Client: The target is an archaeal VapC family toxin from a type II toxin-antitoxin system: MTAEIIYQEKTFFFNTYALFEITRGNKNFVPYLKEIGIVTSRLNLMELYYRLVNLDGIDKAEFYFEKFRKFCIEIDDKTLKKAMIFRVQQKRRDLSYVDCIGYIFAKYAGIKFLTGDMQFKDFDNVEYVK

The starting nanobody is: QVQLVESGGGLVQAGGSLRLSCAASGFTEYPYLMAWFRRAPGKEREFVAYINEILRRTEYTDSVKGRFTISRDHAKNTVSLQMNSLRPEDTAVYYCAKVAYENGLRVSYWGQGTRVTVSA

How does it sit?

Consultant: Every structure and effect on binding here is a computed judgment of the interface, not a measurement. Numbering is sequential along each chain, with no antibody scheme.

In CDR2, binder I54 and L55 cover a helical patch around target F105 and A109, while binder N52 and R57 supply hydrogen bonds. Binder F37, F47, Y50, V99 and L105 gather around target I6, in the N-terminal loop. Binder E29 pairs with target lysines. This design is our first reference, the running best against which a variant is compared.

Client: What about N to S at position 103, in CDR3?

Consultant: Binder N103 only grazes target D124. Predicted binding is essentially unchanged, so the reference stays. Serine grazes the same residue, suggesting that this position contributes little.

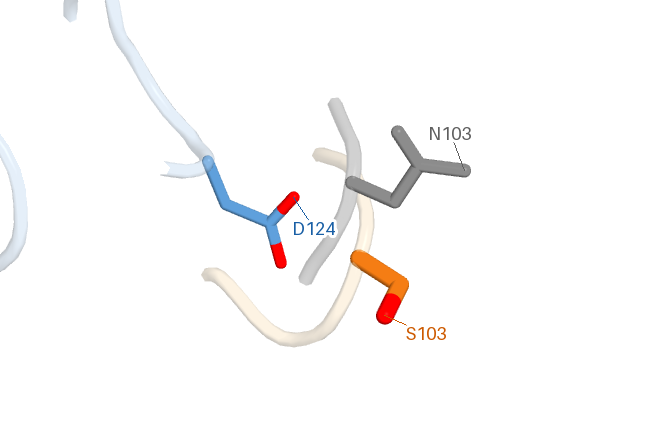
N to S at position 103 near target D124, with the old side chain gray, the new one orange and target residues blue. Each close-up shows one of several predicted models, with close polar atoms joined by dashes; the text follows the consensus of the predictions, so the two can differ.

Client: And I to L at position 54 with R to Y at position 57?

Consultant: Binder I54 rests on target F105, Y108 and A109; binder R57 hydrogen-bonds to target T11 and the I36 backbone. The pair is predicted to destabilize the complex greatly and is dropped. No reliable pose emerges, and neither edit can be blamed separately.

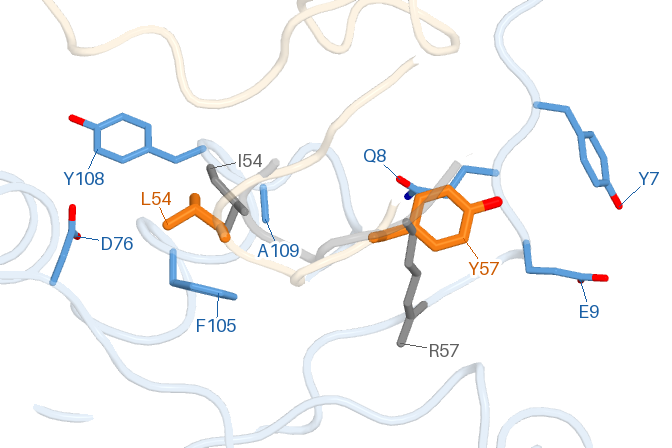
I to L at position 54 and R to Y at position 57, with target Y7, Q8, E9, F105, Y108 and A109.

Client: What about R to L at position 57 with L to Y at position 105?

Consultant: Binder R57 makes those hydrogen bonds, and L105, in CDR3, lies against target I6, Y7 and G110. This variant is predicted to bind far more weakly and is set aside. Its placement is uncertain. Losing arginine's bonds is a plausible cause, though not isolated.

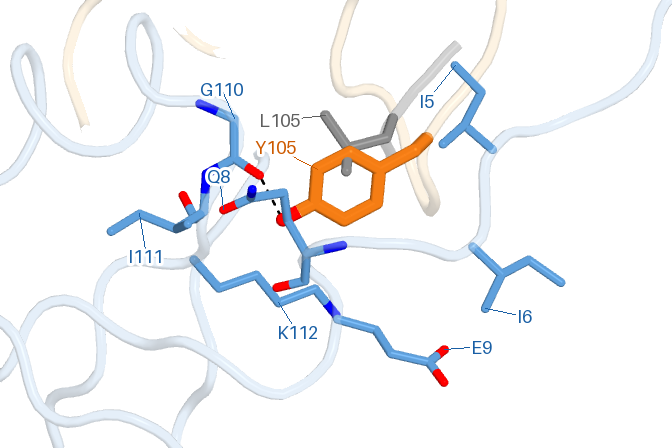
L to Y at position 105, with target I6, Q8, G110 and their neighbors.

Client: And N to D at position 103 with V to P at position 107?

Consultant: In CDR3, N103 skims target D124, and V107 skims target A3, E4 and I6. Predicted stability is about the same, and the reference stands. Aspartate finds no lasting partner, while proline brushes target E4. Both positions appear peripheral.

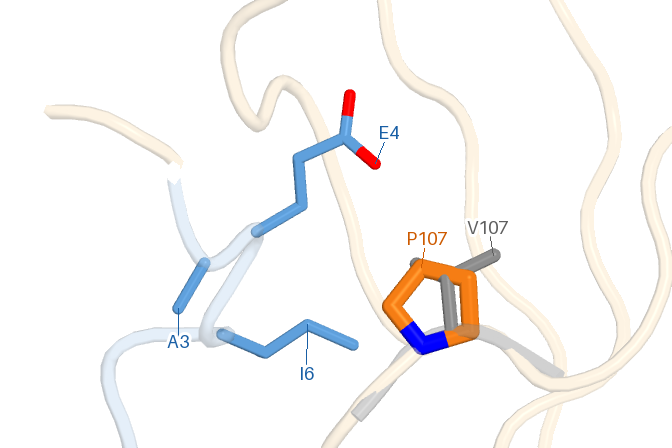
V to P at position 107, with target A3, E4 and I6.

Client: What does Y to V at position 50 do?

Consultant: Binder Y50, in CDR2, presses against target I6 and Y7. The edit is predicted to destabilize the complex severely and is not kept. There is no dependable pose, but valine is probably too short to replace the ring's packing.

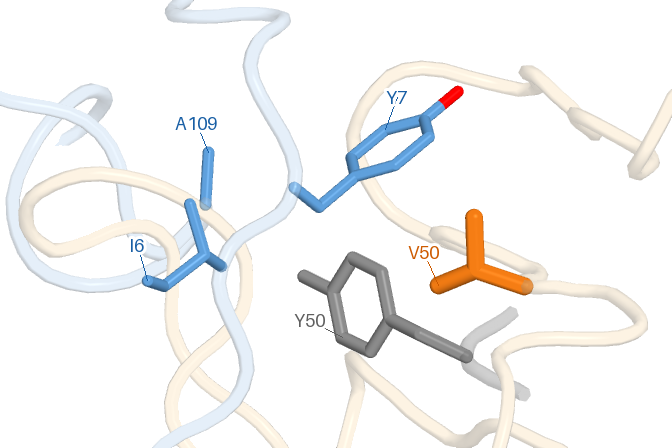
Y to V at position 50, with target I6, Y7 and A109.

Client: And E to L at position 29, in CDR1?

Consultant: Binder E29 forms salt bridges with target K78 and K82. The variant is predicted to bind much more weakly, so glutamate stays. Leucine holds no steady contact, and the bridge from binder E59 to target K10 also goes, although binder R57 gains one to target E9. A neutral side chain presumably suits the lysines poorly.

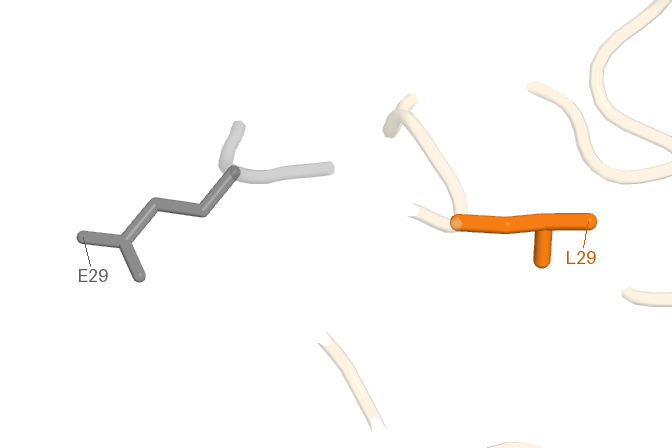
E to L at position 29, with the old binder laid onto the new pose and no target residue close enough to draw.

Client: What about N to D at position 52?

Consultant: Binder N52 hydrogen-bonds to the backbone of target A109. Aspartate is predicted to destabilize the complex greatly and is discarded. No trustworthy pose results. Asparagine's amide can donate a hydrogen bond, whereas aspartate cannot and may bring unwelcome charge beside a backbone carbonyl.

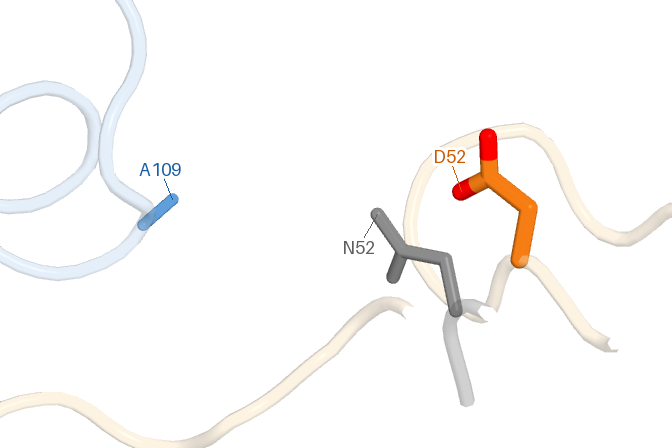
N to D at position 52, with target A109.

Client: And E to Y at position 29?

Consultant: Binder E29 still pairs with target K78 and K82 in the reference. The variant is predicted to bind far more weakly and is dropped. It cannot be placed reliably. With leucine faring similarly, bulk seems no substitute for negative charge here.

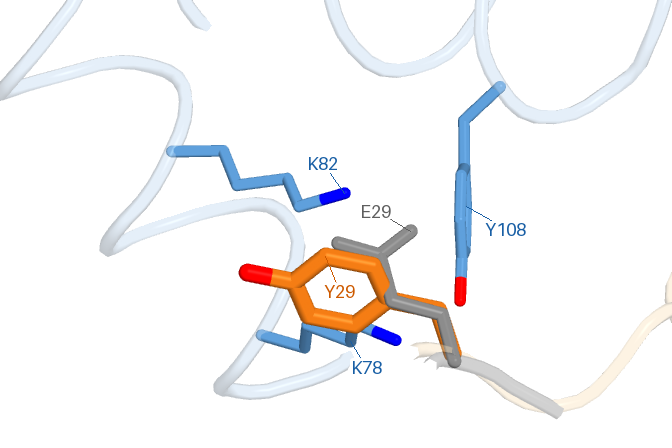
E to Y at position 29, laid onto the earlier design's pose, with target K78, K82 and Y108.

Client: What about I to L at position 54 with R to Y at position 106?

Consultant: Binder I54 covers target F105, Y108 and A109, while R106, in CDR3, leans on target A3. This variant is predicted to bind more tightly and becomes the reference, carrying both edits forward.

Leucine covers the same patch, and tyrosine only brushes target A3, E4 and I6. CDR1 contacts shift: binder Y32 hydrogen-bonds to target D76, binder Y30 meets target K78, and binder E29 trades its bridge to that lysine for packing against target Y108. That resettling may explain the gain, but neither edit earns sole credit. Since L54 is tolerated here, replacing binder R57 looks the likelier problem in its earlier pairing.

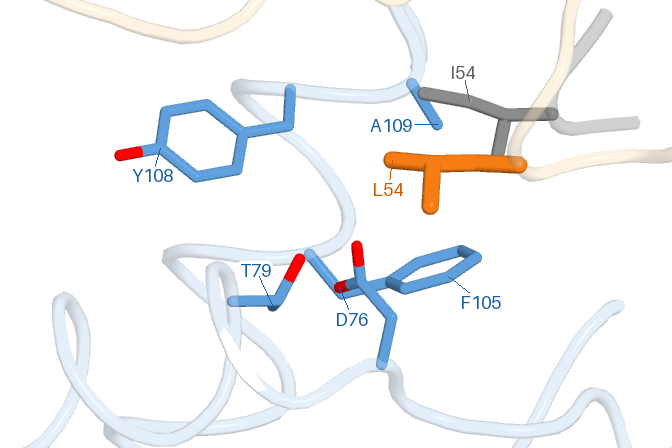
I to L at position 54, with target D76, T79, F105, Y108 and A109.

Client: And Y to L at position 32?

Consultant: Binder Y32 hydrogen-bonds to target D76 and lies against both it and target Y108. The edit is predicted to destabilize the complex sharply, so tyrosine stays. Leucine has no lasting contact, and neighboring CDR1 packing is lost, although binder E29 regains target K78. The ring and hydroxyl probably help seat the whole loop.

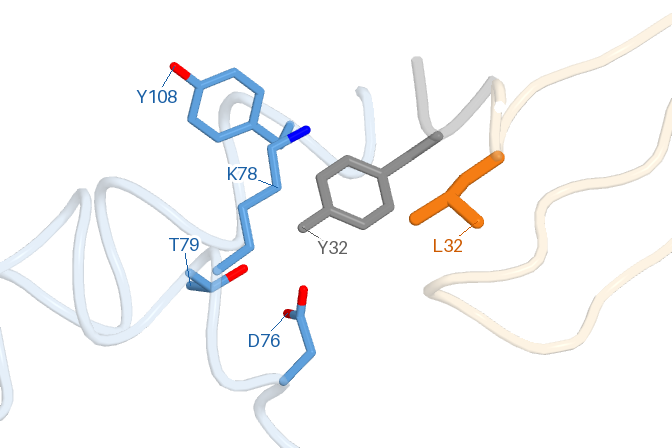
Y to L at position 32, with target D76, K78, T79 and Y108.

Client: What does L to W at position 105 do?

Consultant: Binder L105 now touches target I6 and Q8. Predicted binding holds about level, leaving the reference in place. Tryptophan spreads over target A3, I6, Y7 and G110, but binder framework residues F37 and W110 lose contact with target I6 and E4, respectively. Gains and losses may cancel.

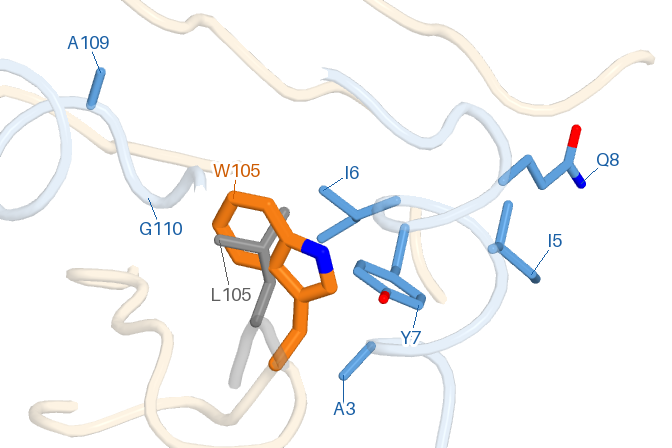
L to W at position 105, with target A3, I6, Y7, Q8 and G110.

Client: And L to I at position 33 with R to T at position 57?

Consultant: Binder L33, in CDR1, sits against target A109; binder R57 bonds to target T11 and the I36 backbone. The variant is predicted to bind much more weakly, and neither edit is kept. Isoleucine merely skims target Y108, A109 and G110, and threonine hardly reaches target E9. Either loss could matter, though every pairing that removes arginine here has fared badly.

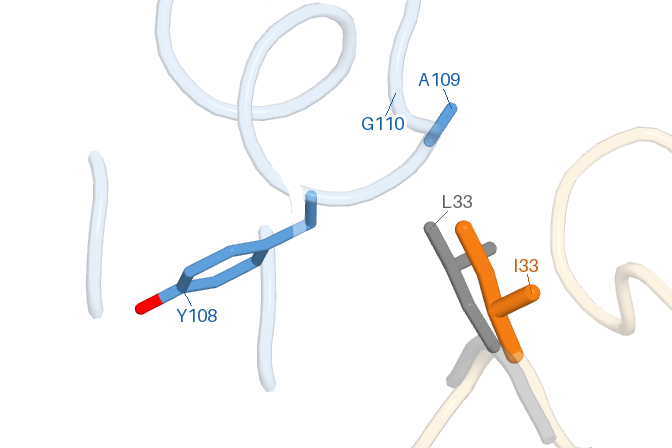
L to I at position 33, with target Y108, A109 and G110.

Client: What about N to I at position 52?

Consultant: Binder N52 retains its bond to the target A109 backbone in the reference. Isoleucine is predicted to destabilize the complex greatly and is rejected. It touches target A109 but cannot make that bond. Together with aspartate, this points to a need for a neutral hydrogen-bond donor.

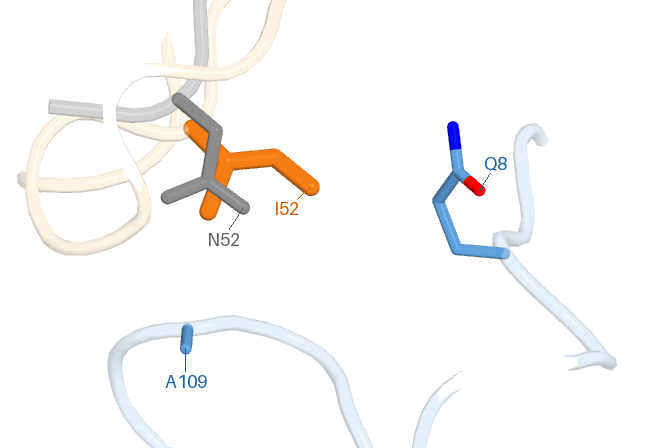
N to I at position 52, with target Q8 and A109.

Client: And L to Y at position 105 alone?

Consultant: Binder L105 contacts target I6 and Q8. The edit is predicted to stabilize the complex and joins the reference. Tyrosine keeps those contacts, reaches target G110 and hydrogen-bonds to its backbone. That bond may be the advantage over leucine and tryptophan. It also casts suspicion on the position 57 edit paired with it earlier, although the background differed.

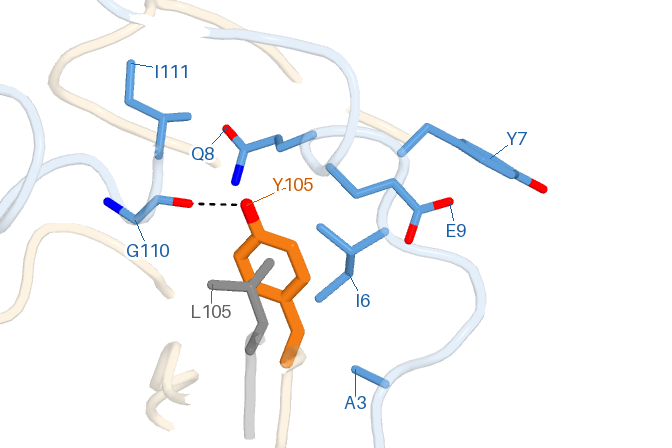
L to Y at position 105, with target I6, Y7, Q8 and G110.

Client: What about Y to T at position 105?

Consultant: Binder Y105 lies across target I6, Q8 and G110, bonding to the glycine's backbone. The variant is predicted to bind far more weakly, so tyrosine remains. Threonine makes no persistent contact, probably because it lacks the reach of leucine, tryptophan or tyrosine.

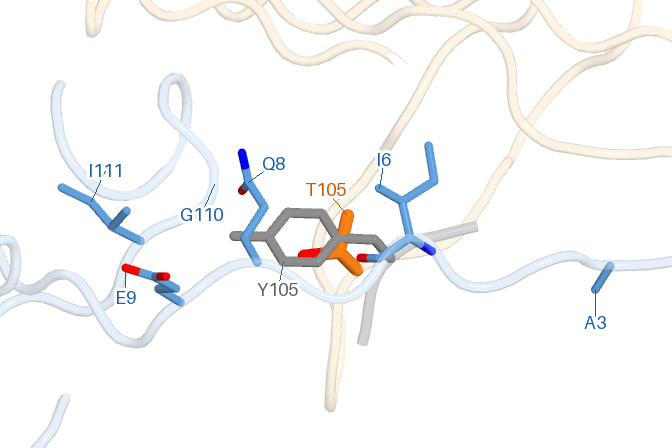
Y to T at position 105, with target I6, Q8, G110 and their neighbors.

Client: Which design is best overall?

Consultant: The one combining I to L at position 54, L to Y at position 105 and R to Y at position 106. It has a confidently modelled interface and is predicted to bind far more tightly than the start: QVQLVESGGGLVQAGGSLRLSCAASGFTEYPYLMAWFRRAPGKEREFVAYINELLRRTEYTDSVKGRFTISRDHAKNTVSLQMNSLRPEDTAVYYCAKVAYENGYYVSYWGQGTRVTVSA

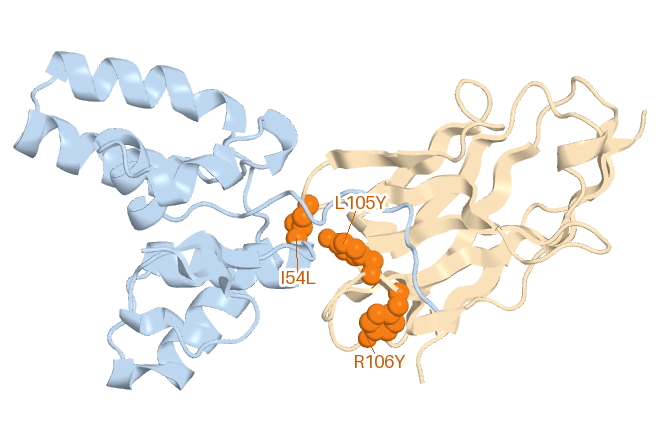
The whole final complex, target pale blue and binder pale orange, with side chains that differ from the start as orange spheres.

Client: What does this target want from a binder?

Consultant: The predictions favor hydrophobic packing secured by hydrogen bonds. Around target I6 and Q8, they favor tyrosines at binder positions 50 and 105, the latter also bonding to the target G110 backbone. Over the helical patch at target F105, Y108 and A109, they favor aliphatic side chains at binder positions 33, 54 and 55, with the amide of binder N52 holding the backbone and binder Y32 reaching target D76.

They also favor keeping binder E29, although its salt bridges are absent from the final model, and probably R57, which is never edited alone. Binder positions 103 and 107 look tolerant. The things to avoid are short side chains at binder positions 50 and 105, negative charge at 52, and hydrophobic replacements for the polar groups at 29, 32 and 52.